Side-chain preferences of a nanobody against a Dyadobacter receiver domain

The target is a response regulator receiver domain-containing protein from Dyadobacter, or one domain of it: MKIPPFEVAIVDDNALVRHATRYMLSNNNINIAFEAENGQDCIEKMQQSSQKPDIIVLDMEMPIMTGFQAAVILKKNWPLTKIIAFSGRDDSESIRDILAAGADFFLSKHSEPAAFISLVRSASGLV

The starting binder is a nanobody of 121 residues: QVQLVESGGGSVQAGGSLRLSCAASGVITDRMLMGWFRQAPGKQREFVAAIRVSYGSTYYADSVKGRFTITRDNAKNTMYLQMDSLKPEDTAVYYCNALDFSSTGRSKDYWGQGTQVTVSS

The site comprises a helical face of the target, from Ala15 to Asn27, with loops around Asn14, Gly88 and Lys109 to Glu112. Binder residues Leu33, Phe37 and Phe47 gather around target Leu16, while Tyr59 lies against target Ala20, Tyr23 and Met24. All three binder CDR loops approach the target's Lys109 and His110. Numbering is sequential along each chain and follows no antibody scheme. All structures and binding outcomes here are computed, and none has been tested by experiment.

The first round combines the binder mutations Arg31Leu, Leu99Lys and Gly105Ser, and computed binding goes down sharply. In CDR1, Leu31 still touches target His110 but cannot form arginine's hydrogen bond. In CDR3, Lys99 stays against target Asn14, which loses its hydrogen bond to binder Asp109. Either polar loss could contribute.

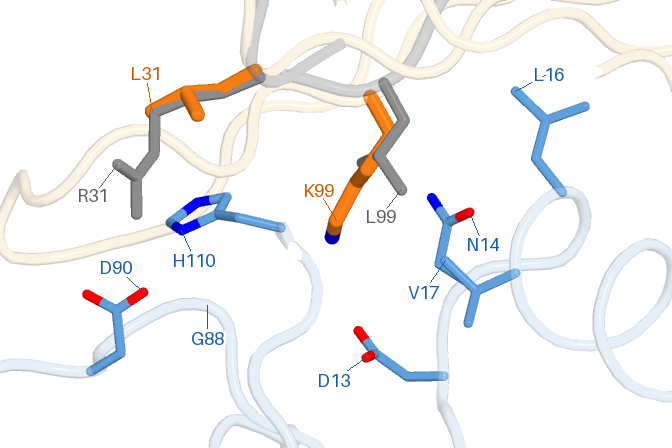
Arg31Leu and Leu99Lys are shown near target Asn14 and His110, with old side chains gray, new ones orange and target residues blue. In every panel, a dashed line is a polar contact in that particular model; some don't hold up in repeat predictions, and the text doesn't count them.

With Met34Phe, Tyr55Ser and Gly105Ser, the second round ranks about level with the start, which remains the running best. In CDR2, Tyr55 had covered target Ser111 to Pro113 and hydrogen-bonded to the His110 backbone. Ser55 and nearby Ser57 instead bond to target Glu112, which may offset the missing ring.

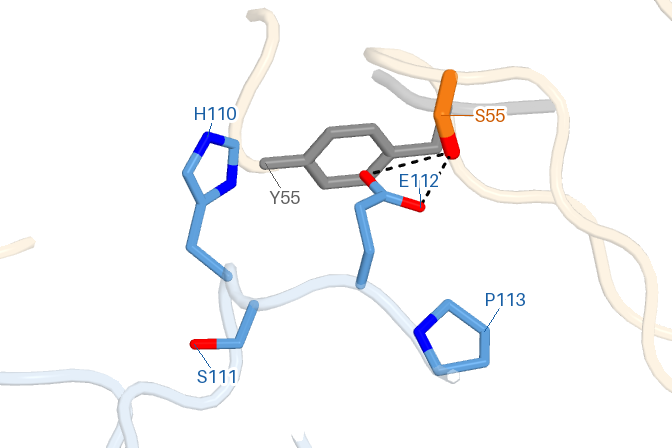
Tyr55Ser is shown beside target His110 to Pro113.

Round three makes Arg31Leu alone and underperforms badly in silico. No reliable binding pose emerges, so new contacts cannot be read. The long, polar arginine appears to suit the surroundings of target His110 much better than a branched hydrocarbon does.

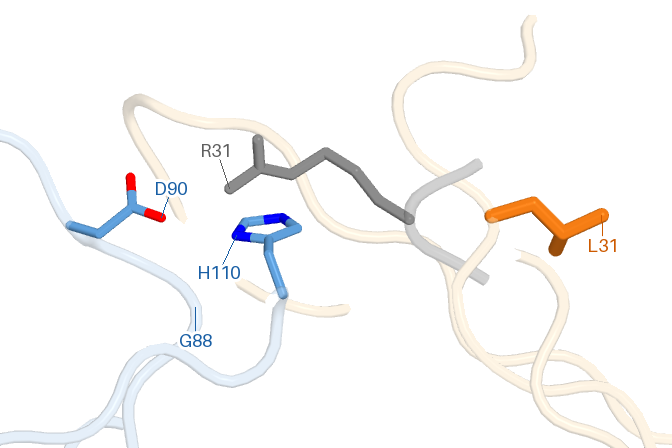
Arg31Leu is shown with target Gly88, Asp90 and His110.

Arg31Tyr, Phe101Tyr and Gly105Ala, in round four, rank far lower than the start. The first two alter side chains that lay against target His110, and the model cannot place the variant with confidence, leaving the cause unresolved.

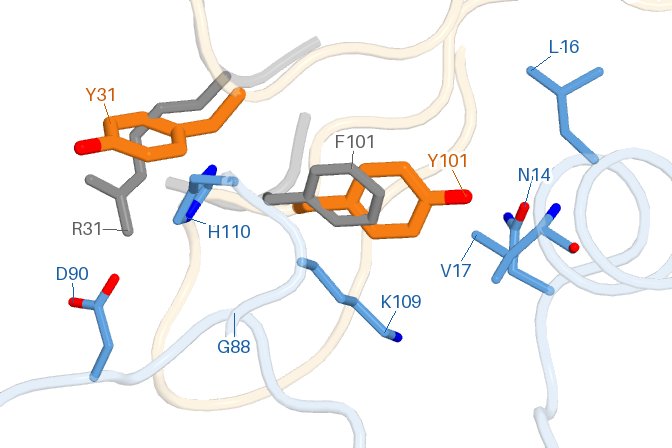
Phe101Tyr and Arg31Tyr are overlaid on the earlier pose, near target Val17, Lys109 and His110.

In round five, Gly105Tyr makes the modelled interaction weaker. This CDR3 glycine only grazed target Glu61, and tyrosine finds no lasting partner, while binder Tyr55 slips off target Pro113. The added bulk may disturb the loop without offering anything in return.

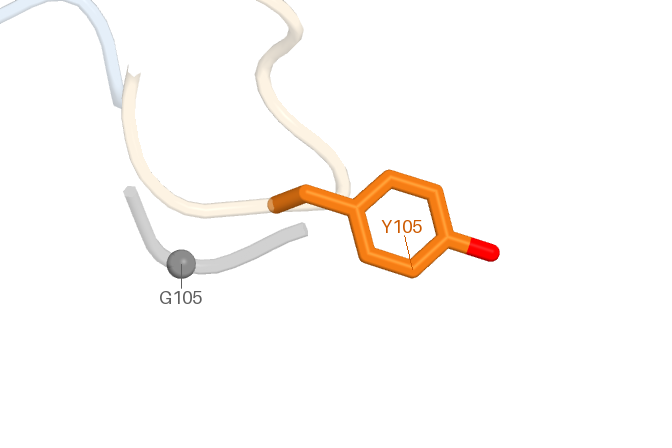
Gly105Tyr is shown with the old binder laid onto the new pose and no target residue close enough to draw.

Round six introduces Ser57Gly, Phe101Lys and Gly105Arg, a combination expected to hurt greatly. The complex has no dependable pose. Phe101 had rested on target Val17, Lys109 and His110, so a lysine there may both sacrifice nonpolar packing and bring like charges together, although its effect is not isolated.

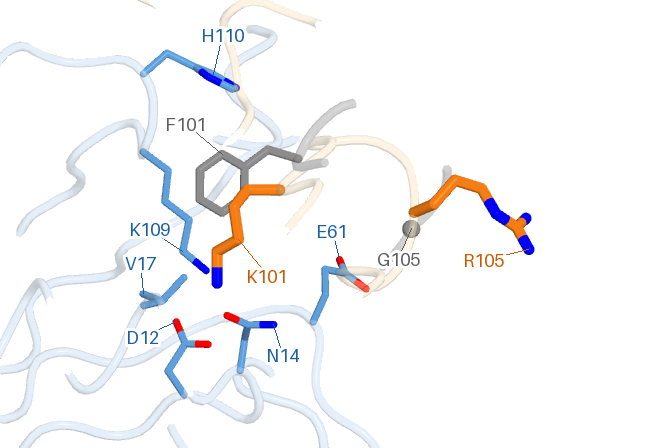
Phe101Lys and Gly105Arg are overlaid on the earlier pose, near target Val17, Glu61 and Lys109.

Round seven introduces Tyr55Phe, Phe101Ile and Ser103Thr, and computed binding goes up, so all three are carried forward. Phe55 gives up the hydrogen bond to the target backbone but still covers Ser111 to Pro113. Ile101 keeps target Lys109 and His110 while leaving Val17, and Thr103, with its extra methyl group, settles against His110 where serine had no steady contact. Binder Arg31 also loses its hydrogen bond to that histidine. Better packing plausibly outweighs the lost bonds, but no single mutation can take the credit.

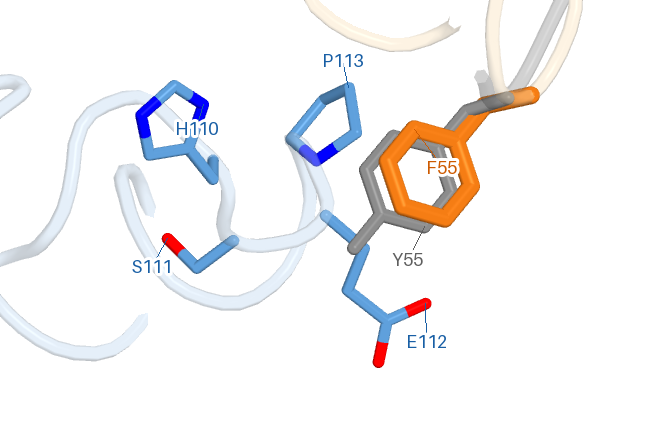
Tyr55Phe is shown against target His110 to Pro113.

Tyr59Phe, in round eight, ranks lower than this new running best. The CDR2 ring still meets target Ala20, Tyr23 and Met24, but binder Phe55 loses target Pro113. The tyrosine hydroxyl may help position the loop, though it has no evident bonding partner on the target.

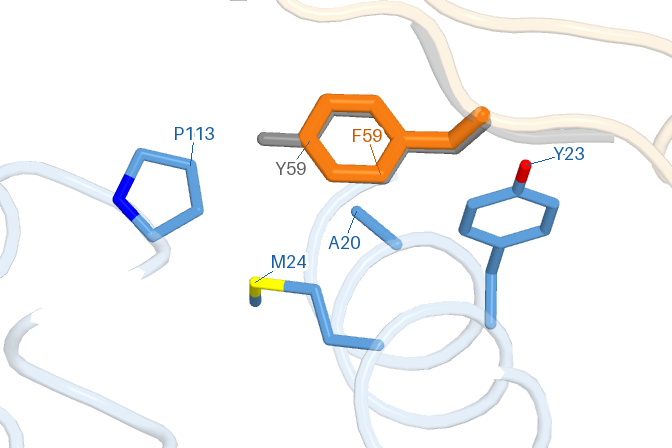
Tyr59Phe is shown with target Ala20, Tyr23, Met24 and Pro113.

The ninth round, Ser102Leu, underperforms in silico. Like serine, leucine only brushes target Gly88 and Arg89. Elsewhere in CDR3, the Ile101 backbone gains a hydrogen bond to target His110 and Arg106 reaches target Pro63, but Thr103 leaves the histidine. The loop seems to rearrange unprofitably.

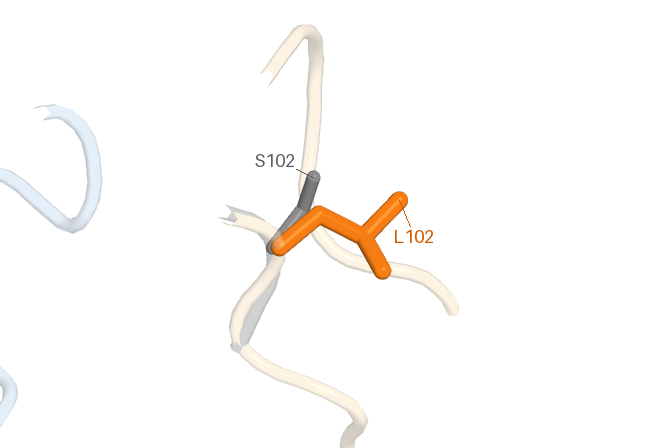
Ser102Leu is shown with no target residue near enough to draw.

Under Phe55Asn, Leu99Phe and Ile101Val in round ten, the modelled interaction gets much weaker. Side chains facing target Asn14 and the stretch from Lys109 to Pro113 change together, and no trustworthy pose remains to distinguish their effects.

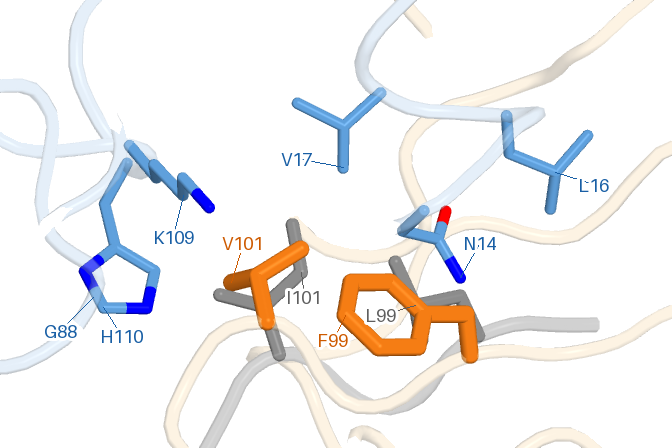
Ile101Val and Leu99Phe are shown near target Asn14, Val17, Lys109 and His110.

Round eleven isolates Ile101Val, and computed binding falls steeply. Valine still touches target Lys109 and His110, while binder Phe55 parts from target Pro113. These contacts hardly explain so large a loss, although isoleucine's extra carbon may fill the space more snugly.

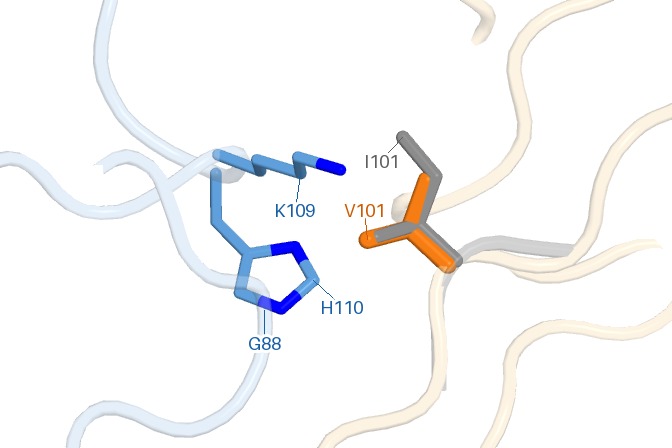
Ile101Val is shown with target Gly88, Lys109 and His110.

Arg31Thr, Arg52Gln and Asn97Met together rank lower in round twelve. Thr31 and Met97 preserve contact with target His110 and Leu16, respectively. The shorter Gln52 in CDR2 loses arginine's hydrogen bond to the backbone of target Lys109, a plausible but unisolated cause.

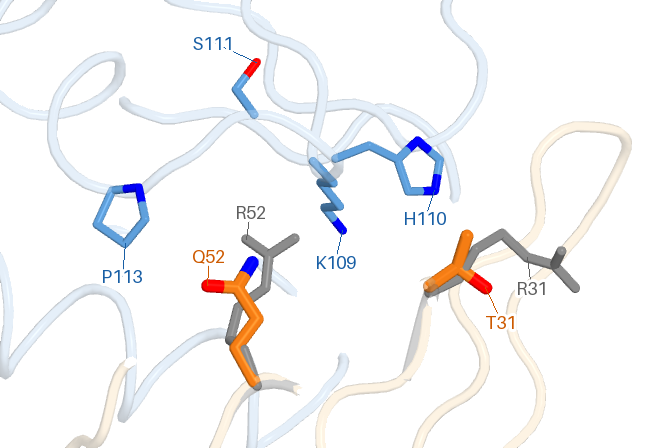
Arg52Gln and Arg31Thr are shown beside target Lys109, His110, Ser111 and Pro113.

In round thirteen, Leu99Tyr outperforms the running best in silico and is kept. Leucine lay against target Asn14, whereas tyrosine also reaches Val17. A ring bearing a polar tip may suit this border between an amide and a hydrophobic helix surface.

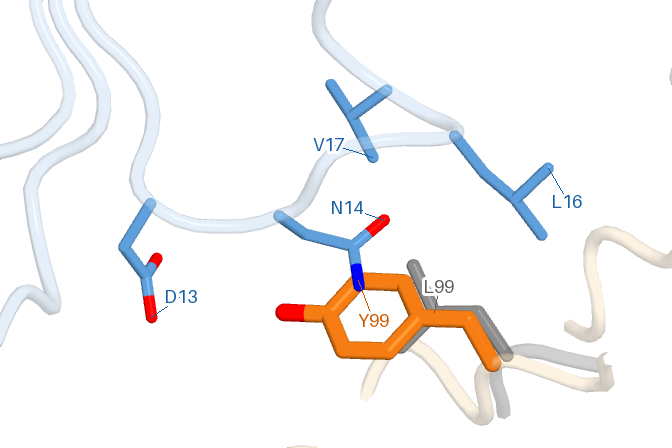
Leu99Tyr is shown with target Asp13, Asn14, Leu16 and Val17.

Round fourteen applies Phe55Tyr, Thr103Ser and Arg106Asn to that design, and the result ranks far lower. Binder Tyr55 and Arg31 regain their hydrogen bonds to target His110, as does binder Asp109 to target Asn14, but Ser103 and Asn106 hold no stable contact. Extra hydrogen bonds evidently do not ensure a better prediction, and the lost Thr103 packing may matter more.

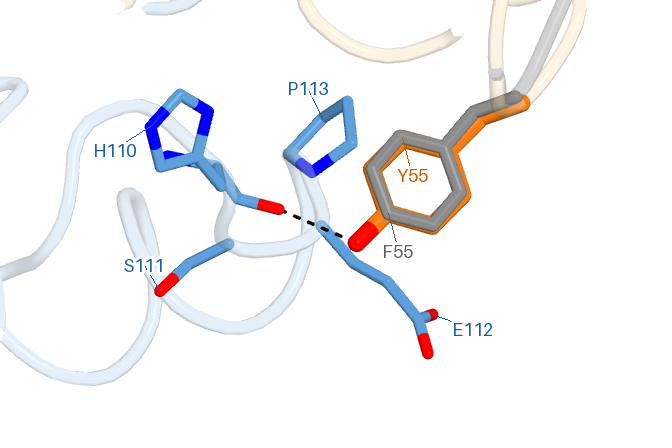
Phe55Tyr is shown alongside target His110 to Pro113.

Leu33Ile, Tyr99Trp and Gly105Asp, in round fifteen, are expected to hurt severely. No convincing pose is found. Altered branching against target Leu16, a larger ring beside Asn14 and a negative charge near Glu61 are all possible causes.

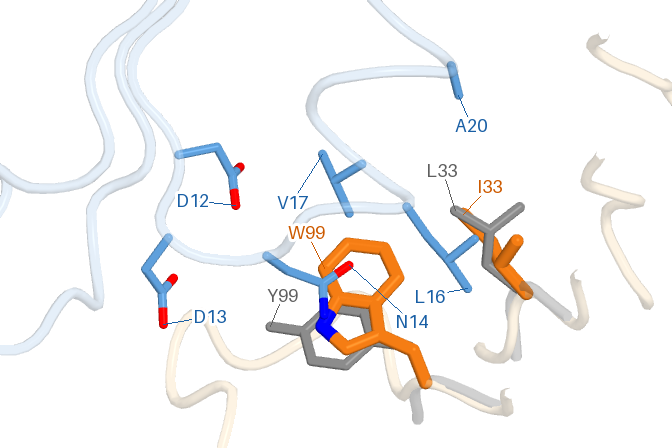
Tyr99Trp and Leu33Ile are overlaid on the earlier pose, near target Asn14, Leu16 and Val17.

With Phe55Ser, Tyr59Met and Arg106Leu in round sixteen, computed binding goes far down. The binder's placement is uncertain. Two aromatic rings disappear from CDR2, which may remove support from both the target helix and the loop at Ser111.

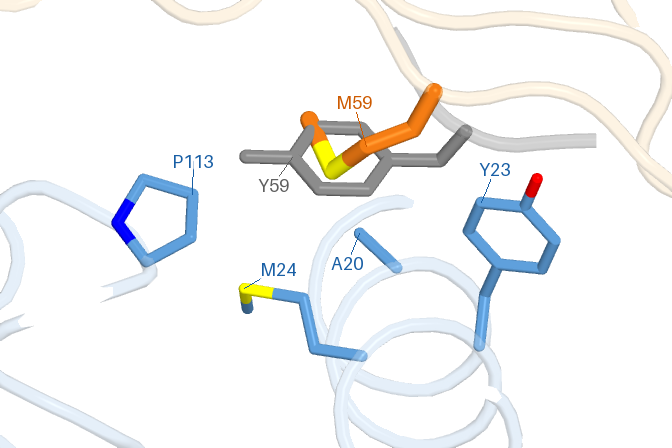
Tyr59Met is shown near target Ala20, Tyr23 and Met24.

Round seventeen makes Tyr99Phe, and the modelled interaction becomes much weaker. Phenylalanine retains target Asn14 and Val17, and binder Asp109 even gains a hydrogen bond to that asparagine. Reaching Val17 is therefore insufficient to explain tyrosine's advantage. The comparison points to the hydroxyl, although the contacts do not reveal its role.

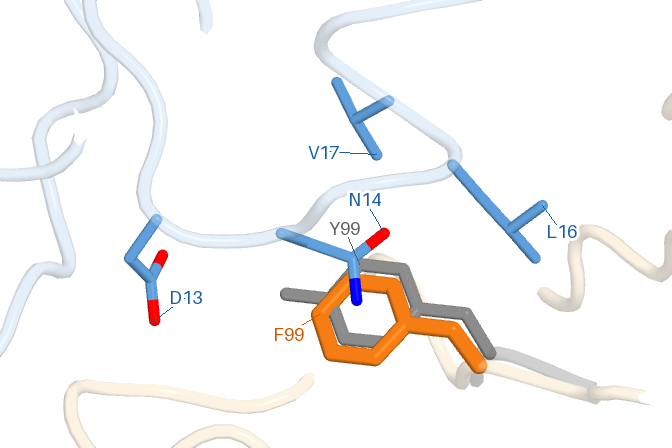
Tyr99Phe is shown with target Asp13, Asn14, Leu16 and Val17.

In round eighteen, Arg31Asn, Arg52Tyr and Phe55Asn underperform heavily in silico. Asn31 and Asn55 hydrogen-bond to target His110 and Glu112, respectively, but Tyr52 loses the bond to the Lys109 backbone. Binder Tyr60 and Lys65 give way to Phe47 on target Tyr23, and Asn97 leaves target Leu16, suggesting a wider shift that the new bonds do not repay.

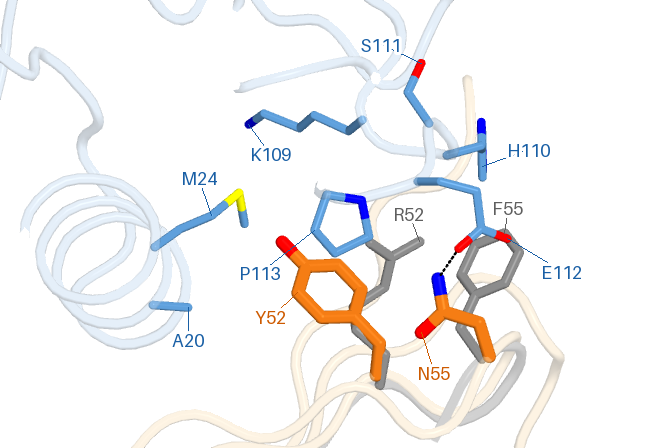
Phe55Asn and Arg52Tyr are shown with target Ala20, Met24 and Lys109 to Pro113.

The best design overall comes from round thirteen and carries Tyr55Phe, Leu99Tyr, Phe101Ile and Ser103Thr. It ranks far higher than the start, and its interface is predicted with confidence.

Its sequence is: QVQLVESGGGSVQAGGSLRLSCAASGVITDRMLMGWFRQAPGKQREFVAAIRVSFGSTYYADSVKGRFTITRDNAKNTMYLQMDSLKPEDTAVYYCNAYDISTTGRSKDYWGQGTQVTVSS

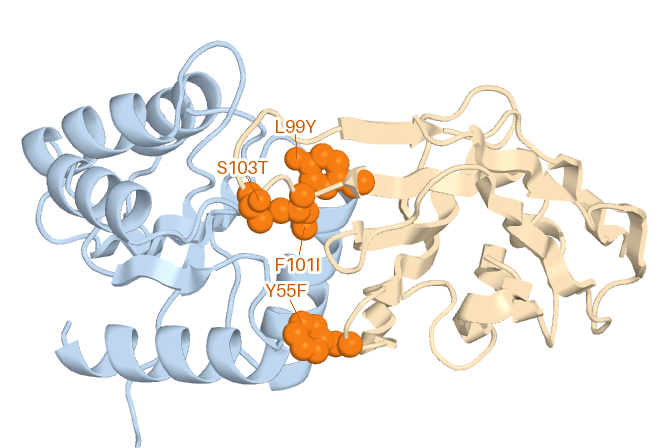
The whole complex is shown with the target pale blue, the binder pale orange and the side chains that differ from the start as orange spheres.

The predictions favor a binder that covers the target helix with hydrophobic and aromatic side chains: Leu33, Phe37 and Phe47 around target Leu16, Tyr59 across Ala20, Tyr23 and Met24, and Tyr99 over Asn14 and Val17. At both 59 and 99, single mutations show a computed preference for tyrosine over phenylalanine. Against target Lys109 and His110, they favor isoleucine over valine at binder position 101 and arginine over leucine at 31. Phenylalanine at 55 over target Ser111 and Glu112, threonine at 103 against His110, and arginine at 52 bonded to the Lys109 backbone complete the favored pattern, though their support comes only from combined mutations. The models discourage bulky side chains at the peripheral binder positions 102 and 105, and they show no advantage in trading close packing for additional hydrogen bonds.